Substitutions in a nanobody designed against an HTH LysR-type protein

A tryptophan, set in a helix among leucines and arginines, was the most distinctive residue of the site on the target, an HTH LysR-type domain-containing protein from Enterobacterales. All structures, and all judgments of whether a substitution helped, harmed or preserved binding, were computed rather than measured.

Target sequence: MKRPDYRTLQALDAVIRERGFERAAQKLCITQSAVSQRIKQLENMFGQPLLVRTVPPRPTEQGQKLLALLRRLNCWRKSGWAMNKPARRRCCCRWR

Starting nanobody (VHH): QVQLQESGGGLVQPGGSLRLSCIASGRTDGIYITGWFRQVPGKERTFVSGILWIIGITYYVNSVKGRFTISRDRAKNTVYLQMNSLKPEDTAVYYCAAFHEYDDADYWGQGTQVTVSS

In silico complex, binder last:
């Protein structure tokens, strides 16, 4: 089975941030069906829903946890750049 | 607290392979993300690859996609980096990292040297 990658987390994040599947698809430069497929893949791995399809969509409790992990992973991706342009300090991960 | 110990670095010829290992010990029940960074002397430490501990979702920087594979063995509290088709530009100290959700903190190993040279 092919492992889902970071893009499944990005799809969930985009749907919540853009407040809809179509706007998320536009931001990610993919089709709305591709956004839905990525989120379904992620939900299948967890065996539970990660968003509630209200207007606008809202994350479930488990969806909120995954989005928090995505934020940490993004901090890791940017850790070498955090000191060069401090626009948002939340991306500057603290050393332990 | 979490302690991380890397192993598997060394000297290898271009095109060769190495497998890095990182064993986590201590309060490992709160580890949610693990991964690898690398640092060339005089430059900042940069992210290489990460894996979400529970569900196994992976991420790779573009320069290593297709050549490096991250994996983990939850039973052994170990994360691996399989490095194939190594190039001289992969030469660096490789650091293991773990994000511990309950501590809201990252933990780091001491690093292992990888040298790709003729």
């Amino acid at each position: 089975m092919k492992r889902p990658d970071y893009r499944t987390l990005q799809a969930l994040d985009a749907v919540i941030r853009e407040r809809g599947f179509e706007r998320a698809a536009q931001k990610l430069c993919i089709t709305q069906s591709a956004v839905s497929q990525r989120i379904k893949q992620l939900e299948n791995m967890f065996g539970q829903p990660l968003l509630v399809r209200t207007v606008p969509p809202r994350p479930t409790e488990q969806g909120q946890k995954l989005l928090a992990l995505l934020r940490r992973l993004n901090c890791w991706r940017k850790s070498g750049w955090a000191m060069n342009k401090p626009a948002r300090r939340r991306c500057c991960c603290r050393w332990r | 607290q979490v302690q991380l110990q890397e192993s598997g670095g060394g000297l290898v010829q271009p095109g060769g392979s190495l497998r890095l290992s990182c064993i986590a010990s201590g309060r490992t029940d709160g580890i949610y993300i693990t991964g690898w960074f690398r640092q060339v002397p005089g430059k900042e430490r940069t992210f290489v690859s990460g894996i979400l501990w529970i569900i196994g979702i992976t991420y790779y920087v573009n320069s290593v996609k297709g050549r490096f594979t991250i994996s983990r063995d939850r039973a052994k509290n170990t994360v691996y980096l399989q490095m194939n088709s190594l190039k001289p530009e992969d030469t660096a100290v490789y650091y293991c990292a773990a994000f511990h959700e309950y501590d809201d903190a990252d933990y780091w190993g001491q690093g292992t040297q990888v040298t790709v040279s003729s």

Numbering is sequential along each chain and follows no antibody scheme. The tryptophan, target Trp76, formed a nonpolar patch with Leu69 and Leu73, bordered by Lys65, Arg72 and Arg77. The nanobody covered it with CDR1, CDR3 and framework residues, while CDR2 reached the target's N-terminal segment and Phe46. Each mutant was made from the current lead, initially the starting nanobody.

The mutant carrying Ile55Leu in CDR2 and Phe99Leu in CDR3 was less likely to bind, by the model. Ile55 had rested on target Phe46, and Phe99 on target Leu69, Arg72 and Trp76. Both replacements were hydrophobic, suggesting that shape mattered at one position or both, but the mutant could not be placed reliably.

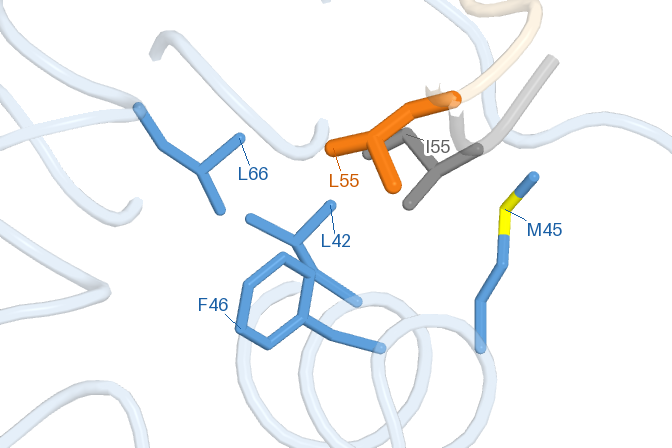
Ile55Leu beside target Leu42, Met45, Phe46 and Leu66, with the old side chain gray, the new one orange and target residues blue. Dashes in these pictures mark polar contacts in a single prediction; the text counts only contacts that most of the models share.

Ile33Phe in CDR1 with Phe99Ser made predicted binding far less likely. Both original residues had lain against target Leu69, Arg72 and Trp76. No dependable pose emerged, though enlarging one side chain while making the other small and polar may have spoiled their shared fit.

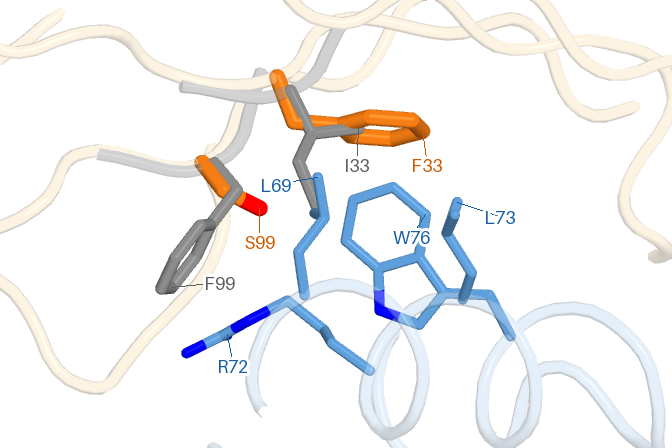
Ile33Phe and Phe99Ser with target Leu69, Arg72, Leu73 and Trp76.

The model rated Ile57Tyr in CDR2 with Phe99Thr less likely to bind. Ile57 had fitted against target Pro4, Asp5 and Leu9. Tyrosine may have crowded that spot, or threonine may have covered too little of the tryptophan patch; the uncertain pose left this unresolved.

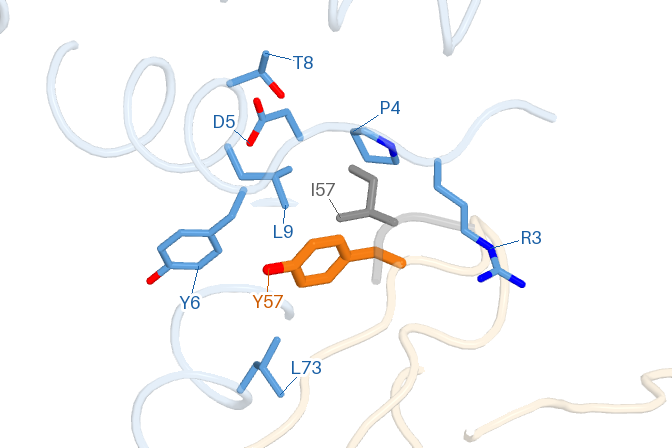
Ile57Tyr near target Pro4, Asp5, Tyr6 and Leu9.

Asp106Gly in CDR3 lowered the computed likelihood of binding. The aspartate had formed a salt bridge with target Arg72, and had both touched and hydrogen-bonded to target Trp76. Glycine has no side chain to do this work, a plausible explanation, although no trustworthy complex was obtained.

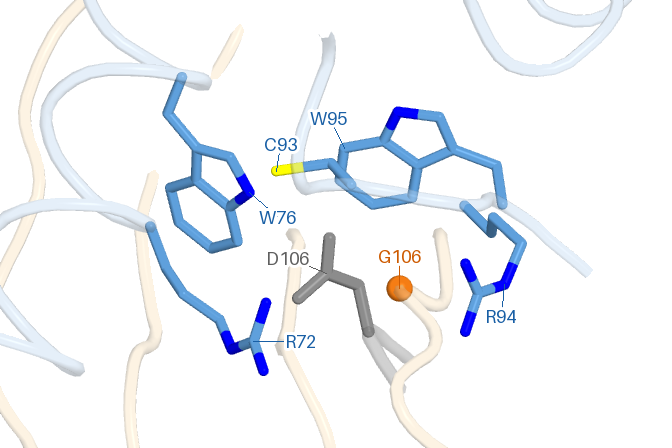
Asp106Gly with target Arg72, Trp76 and Trp95.

Tyr32Ser in CDR1 was more likely to bind, by the model, and became the current lead. Tyrosine had contacted target Lys65 and Leu69, hydrogen-bonding to the lysine, whereas serine kept only Leu69. The lost contacts did not explain the gain; perhaps a small polar residue was easier to accommodate.

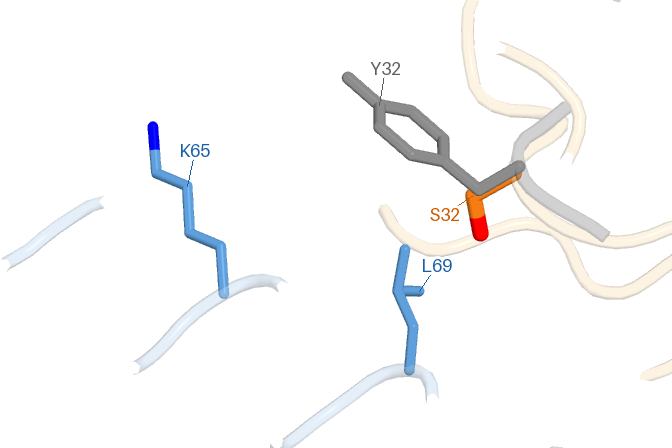
Tyr32Ser beside target Lys65 and Leu69.

Thr58Val in CDR2 left the predicted chance of binding about the same and was not kept. A backbone-to-backbone hydrogen bond with target Tyr6 gave way to glancing contact with target Arg3 and Tyr6. Valine resembles threonine in shape, and the hydroxyl appeared dispensable.

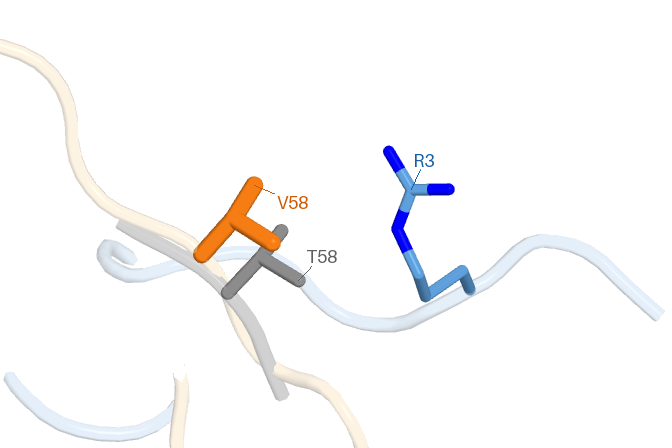
Thr58Val near target Arg3.

With Ile33Leu in CDR1 and Leu52Ile in CDR2, the nanobody was modelled as more likely to bind, and both substitutions were carried forward. Residue 33 gave up target Leu69 but stayed against Arg72, Leu73 and Trp76. Residue 52 went from grazing target Leu9, Leu66 and Leu73 to grazing Leu9 and Leu69. Altered branching may have refined the hydrophobic fit, but neither substitution was tested alone.

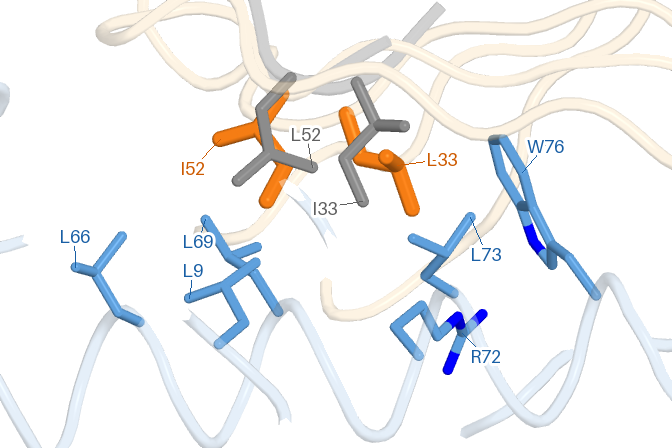
Ile33Leu and Leu52Ile among target Leu9, Leu69, Leu73 and Trp76.

Combining Tyr59Glu in CDR2 with Asp106Leu made binding less likely in the model. Glu59 gained a salt bridge to target Arg77 but lost the tyrosine's contact with target Tyr6. Leu106 still met target Trp76, without the hydrogen bond or the bridge to target Arg72, and nanobody Ala97 and Phe99 also lost packing. The new charge pair apparently could not offset these losses.

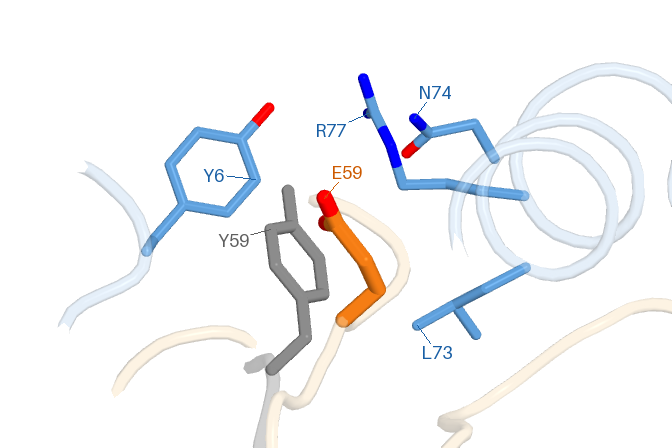
Tyr59Glu with target Tyr6, Leu73 and Arg77.

Ser32Asp with the reversion Leu33Ile was far less likely to bind, by the model. Yet Asp32 and nanobody Glu101 each gained a salt bridge to target Lys65, and Ile33 recovered target Leu69. The contacts did not account for the drop, which might have reflected the cost of desolvating aspartate or a poorer fit of isoleucine.

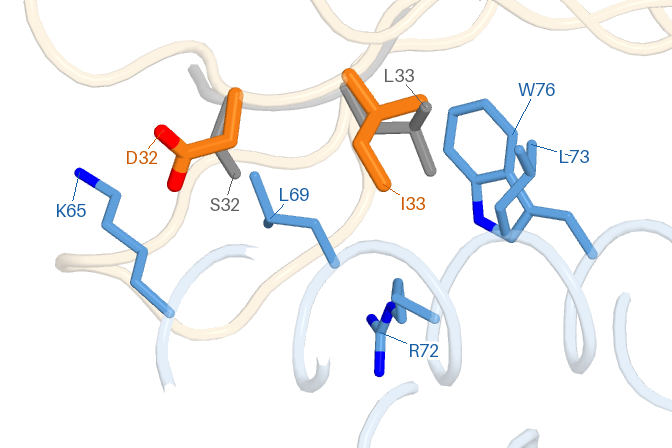
Ser32Asp and Leu33Ile with target Lys65, Leu69, Arg72 and Trp76.

The CDR3 mutant Ala98Val was computed to be about as likely to bind as the current lead, which stayed in place. Either residue only brushed target Trp76, so the added bulk probably had little bearing on the interface.

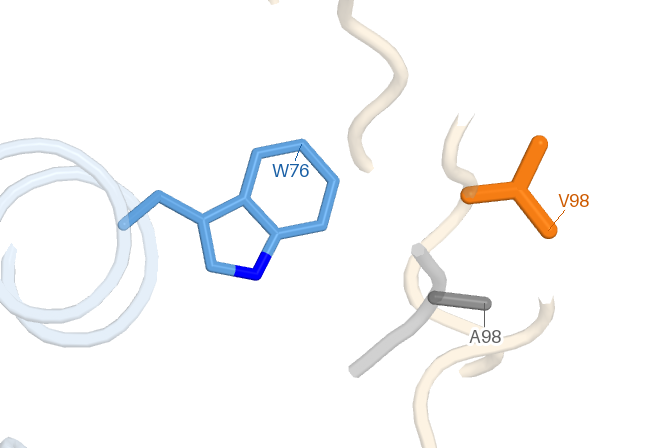
Ala98Val near target Trp76.

Thr34Ser in CDR1 with Tyr59Asn raised the predicted likelihood of binding, and this mutant became the current lead. Residue 34 skimmed target Trp76 before and after. Asn59 gave up target Leu73, kept Tyr6 and Arg77, and added a hydrogen bond to the arginine, while nanobody Ile57 gained contact with target Tyr6. A compact amide may have let CDR2 settle more snugly, although its effect could not be separated from the serine's.

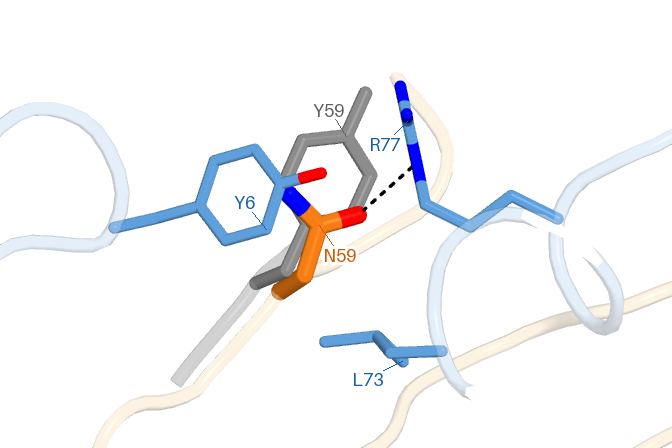
Tyr59Asn beside target Tyr6, Leu73 and Arg77.

Leu33Met with Phe99Val was judged by the model less likely to bind. Methionine preserved the leucine's contacts, but valine lost target Leu69 while keeping Arg72 and Trp76. Reduced nonpolar coverage was a possible cause, and a new contact between framework Glu44 and target Gly80 evidently did not compensate.

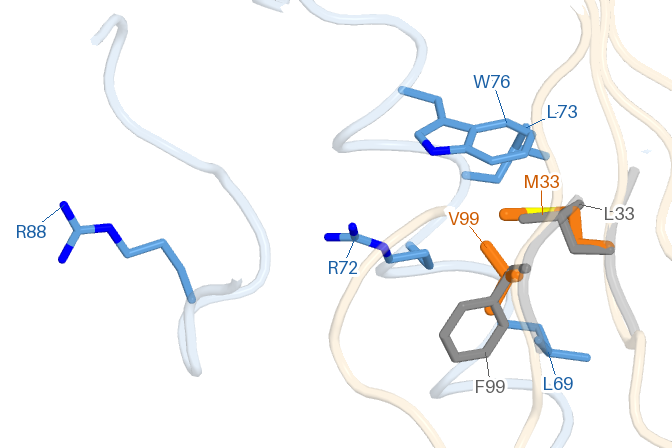
Leu33Met and Phe99Val with target Leu69, Arg72, Leu73 and Trp76.

Leu33Lys made modelled binding far less likely. Leucine had nestled against target Arg72, Leu73 and Trp76, and the mutant had no convincing pose. Lysine would presumably have buried a positive charge on a nonpolar surface next to an arginine.

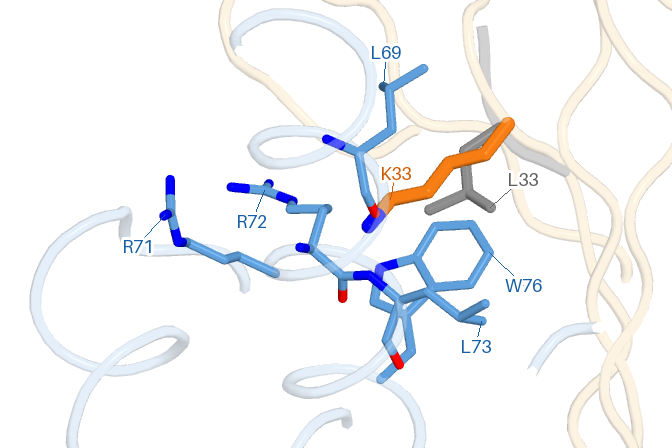
Leu33Lys, laid onto the earlier design's pose, with target Leu69, Arg72, Leu73 and Trp76.

Ser32Val paired with Phe99Ser was less likely to bind, by the model. Valine touched target Leu69 as serine had, but Ser99 lost that leucine and scarcely reached target Arg72 and Trp76. Removing the ring probably outweighed new contacts from nanobody Glu44 and Ile52 to target Gly80 and Leu73, respectively.

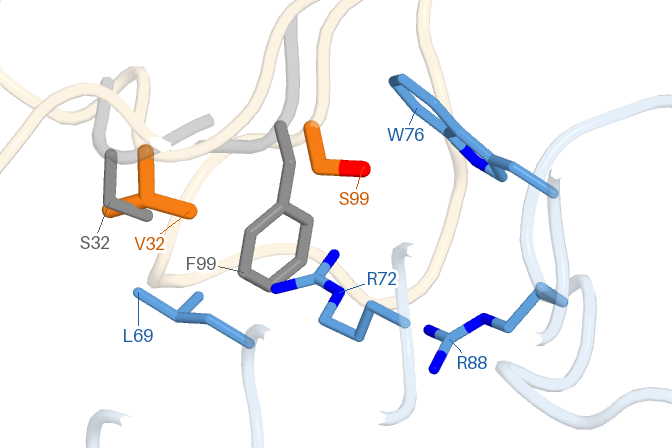
Ser32Val and Phe99Ser near target Leu69, Arg72 and Trp76.

Phe99Leu on its own reduced the predicted likelihood of binding. Leucine retained target Arg72 but no longer reached Leu69 or Trp76. This mutant isolated position 99 and suggested that hydrophobicity was insufficient without the breadth of the aromatic ring, in keeping with the earlier pairs that removed it.

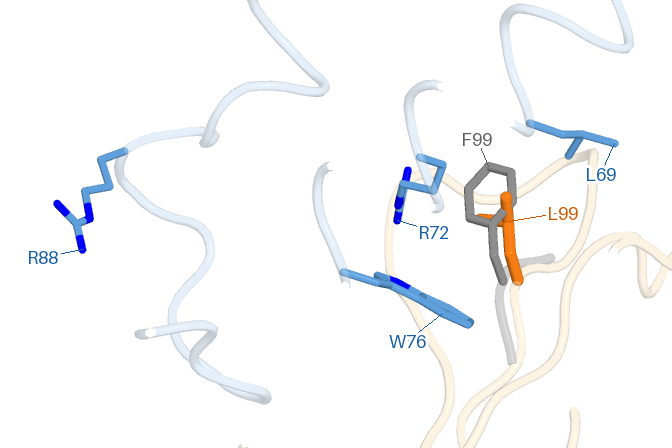
Phe99Leu with target Leu69, Arg72 and Trp76.

The reversion Asn59Tyr with Glu101Leu in CDR3 left the nanobody less likely to bind in the model. Tyr59 regained target Leu73 and kept the hydrogen bond to Arg77. Leu101 merely grazed target Leu69, whereas glutamate had paired with target Lys65. The missing salt bridge was a plausible cause, though the tyrosine could have contributed.

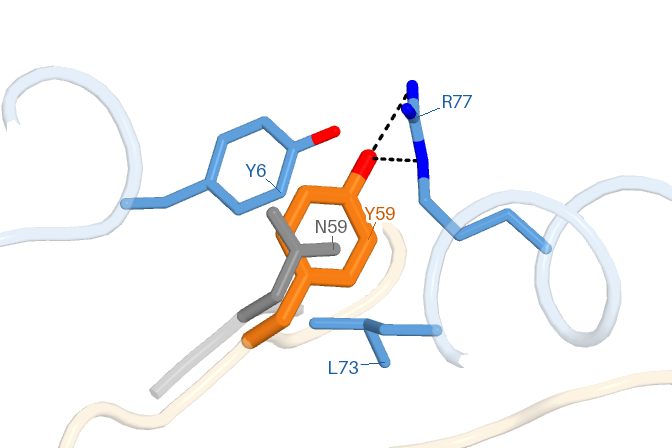
Asn59Tyr beside target Tyr6, Leu73 and Arg77.

Gly50Leu in CDR2 with Ala97Ile in CDR3 was predicted to be far less likely to bind. Glycine had hardly touched target Leu73, whereas leucine pressed against it and Trp76; residue 97 stayed on the tryptophan. Nanobody Ile52 gained target Leu73, but framework Phe47 lost it and nanobody Ile57 lost target Tyr6. The extra bulk may have wedged neighbouring surfaces apart.

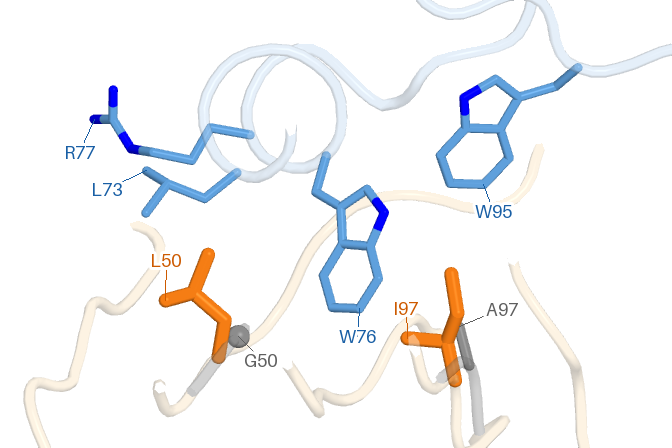
Gly50Leu and Ala97Ile with target Leu73, Trp76 and Arg77.

For Ser32Leu with Gly50Ser, the computed likelihood of binding fell sharply. Leu32 kept target Leu69, while Ser50 moved onto target Trp76 and nanobody Phe99 lost contact with it. Even a small side chain at position 50 may have disturbed packing around the tryptophan, although bulk at position 32 could also have been responsible.

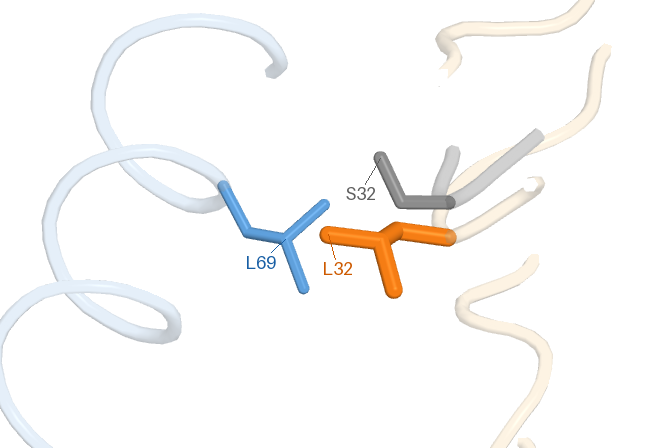
Ser32Leu beside target Leu69.

The best design overall carried Tyr32Ser, Ile33Leu, Thr34Ser, Leu52Ile and Tyr59Asn. By the model it was far more likely to bind than the starting nanobody, and its interface was predicted with moderate confidence.

Final sequence: QVQLQESGGGLVQPGGSLRLSCIASGRTDGISLSGWFRQVPGKERTFVSGIIWIIGITNYVNSVKGRFTISRDRAKNTVYLQMNSLKPEDTAVYYCAAFHEYDDADYWGQGTQVTVSS

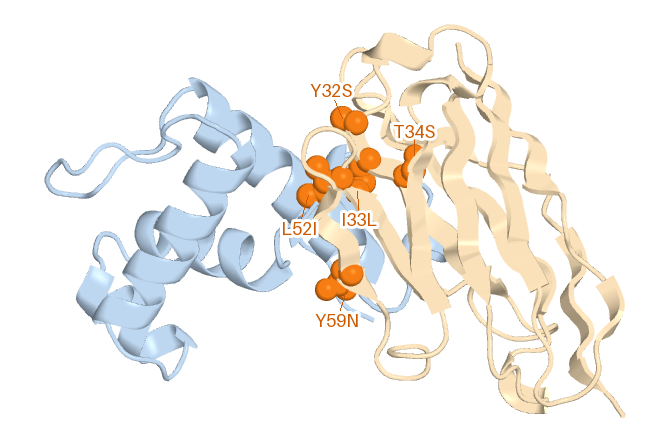
The final complex, with the target pale blue, the nanobody pale orange and side chains that differ from the start as orange spheres.

The predictions favored a closely fitted hydrophobic cover over target Leu69, Leu73 and Trp76, supplied by phenylalanine at nanobody position 99, leucine at 33, and framework Phe37 and Phe47. Around it they favored acidic nanobody residues, Asp106 facing target Arg72 and Trp76 and Glu101 facing target Lys65, along with a neutral hydrogen-bonding residue at 59 for target Arg77. CDR2 isoleucines 54, 55 and 57 covered target Phe46 and the N-terminal segment. Serine suited position 32, and positions 50 and 97 seemed best left small, although only the preferences at 32, 33, 99 and 106 had support from single substitutions. The predictions argued against removing the ring at 99 or the carboxylate at 106, placing a positive charge at 33, adding bulk beside the tryptophan at 50 and 97, and assuming that an extra salt bridge would improve a design.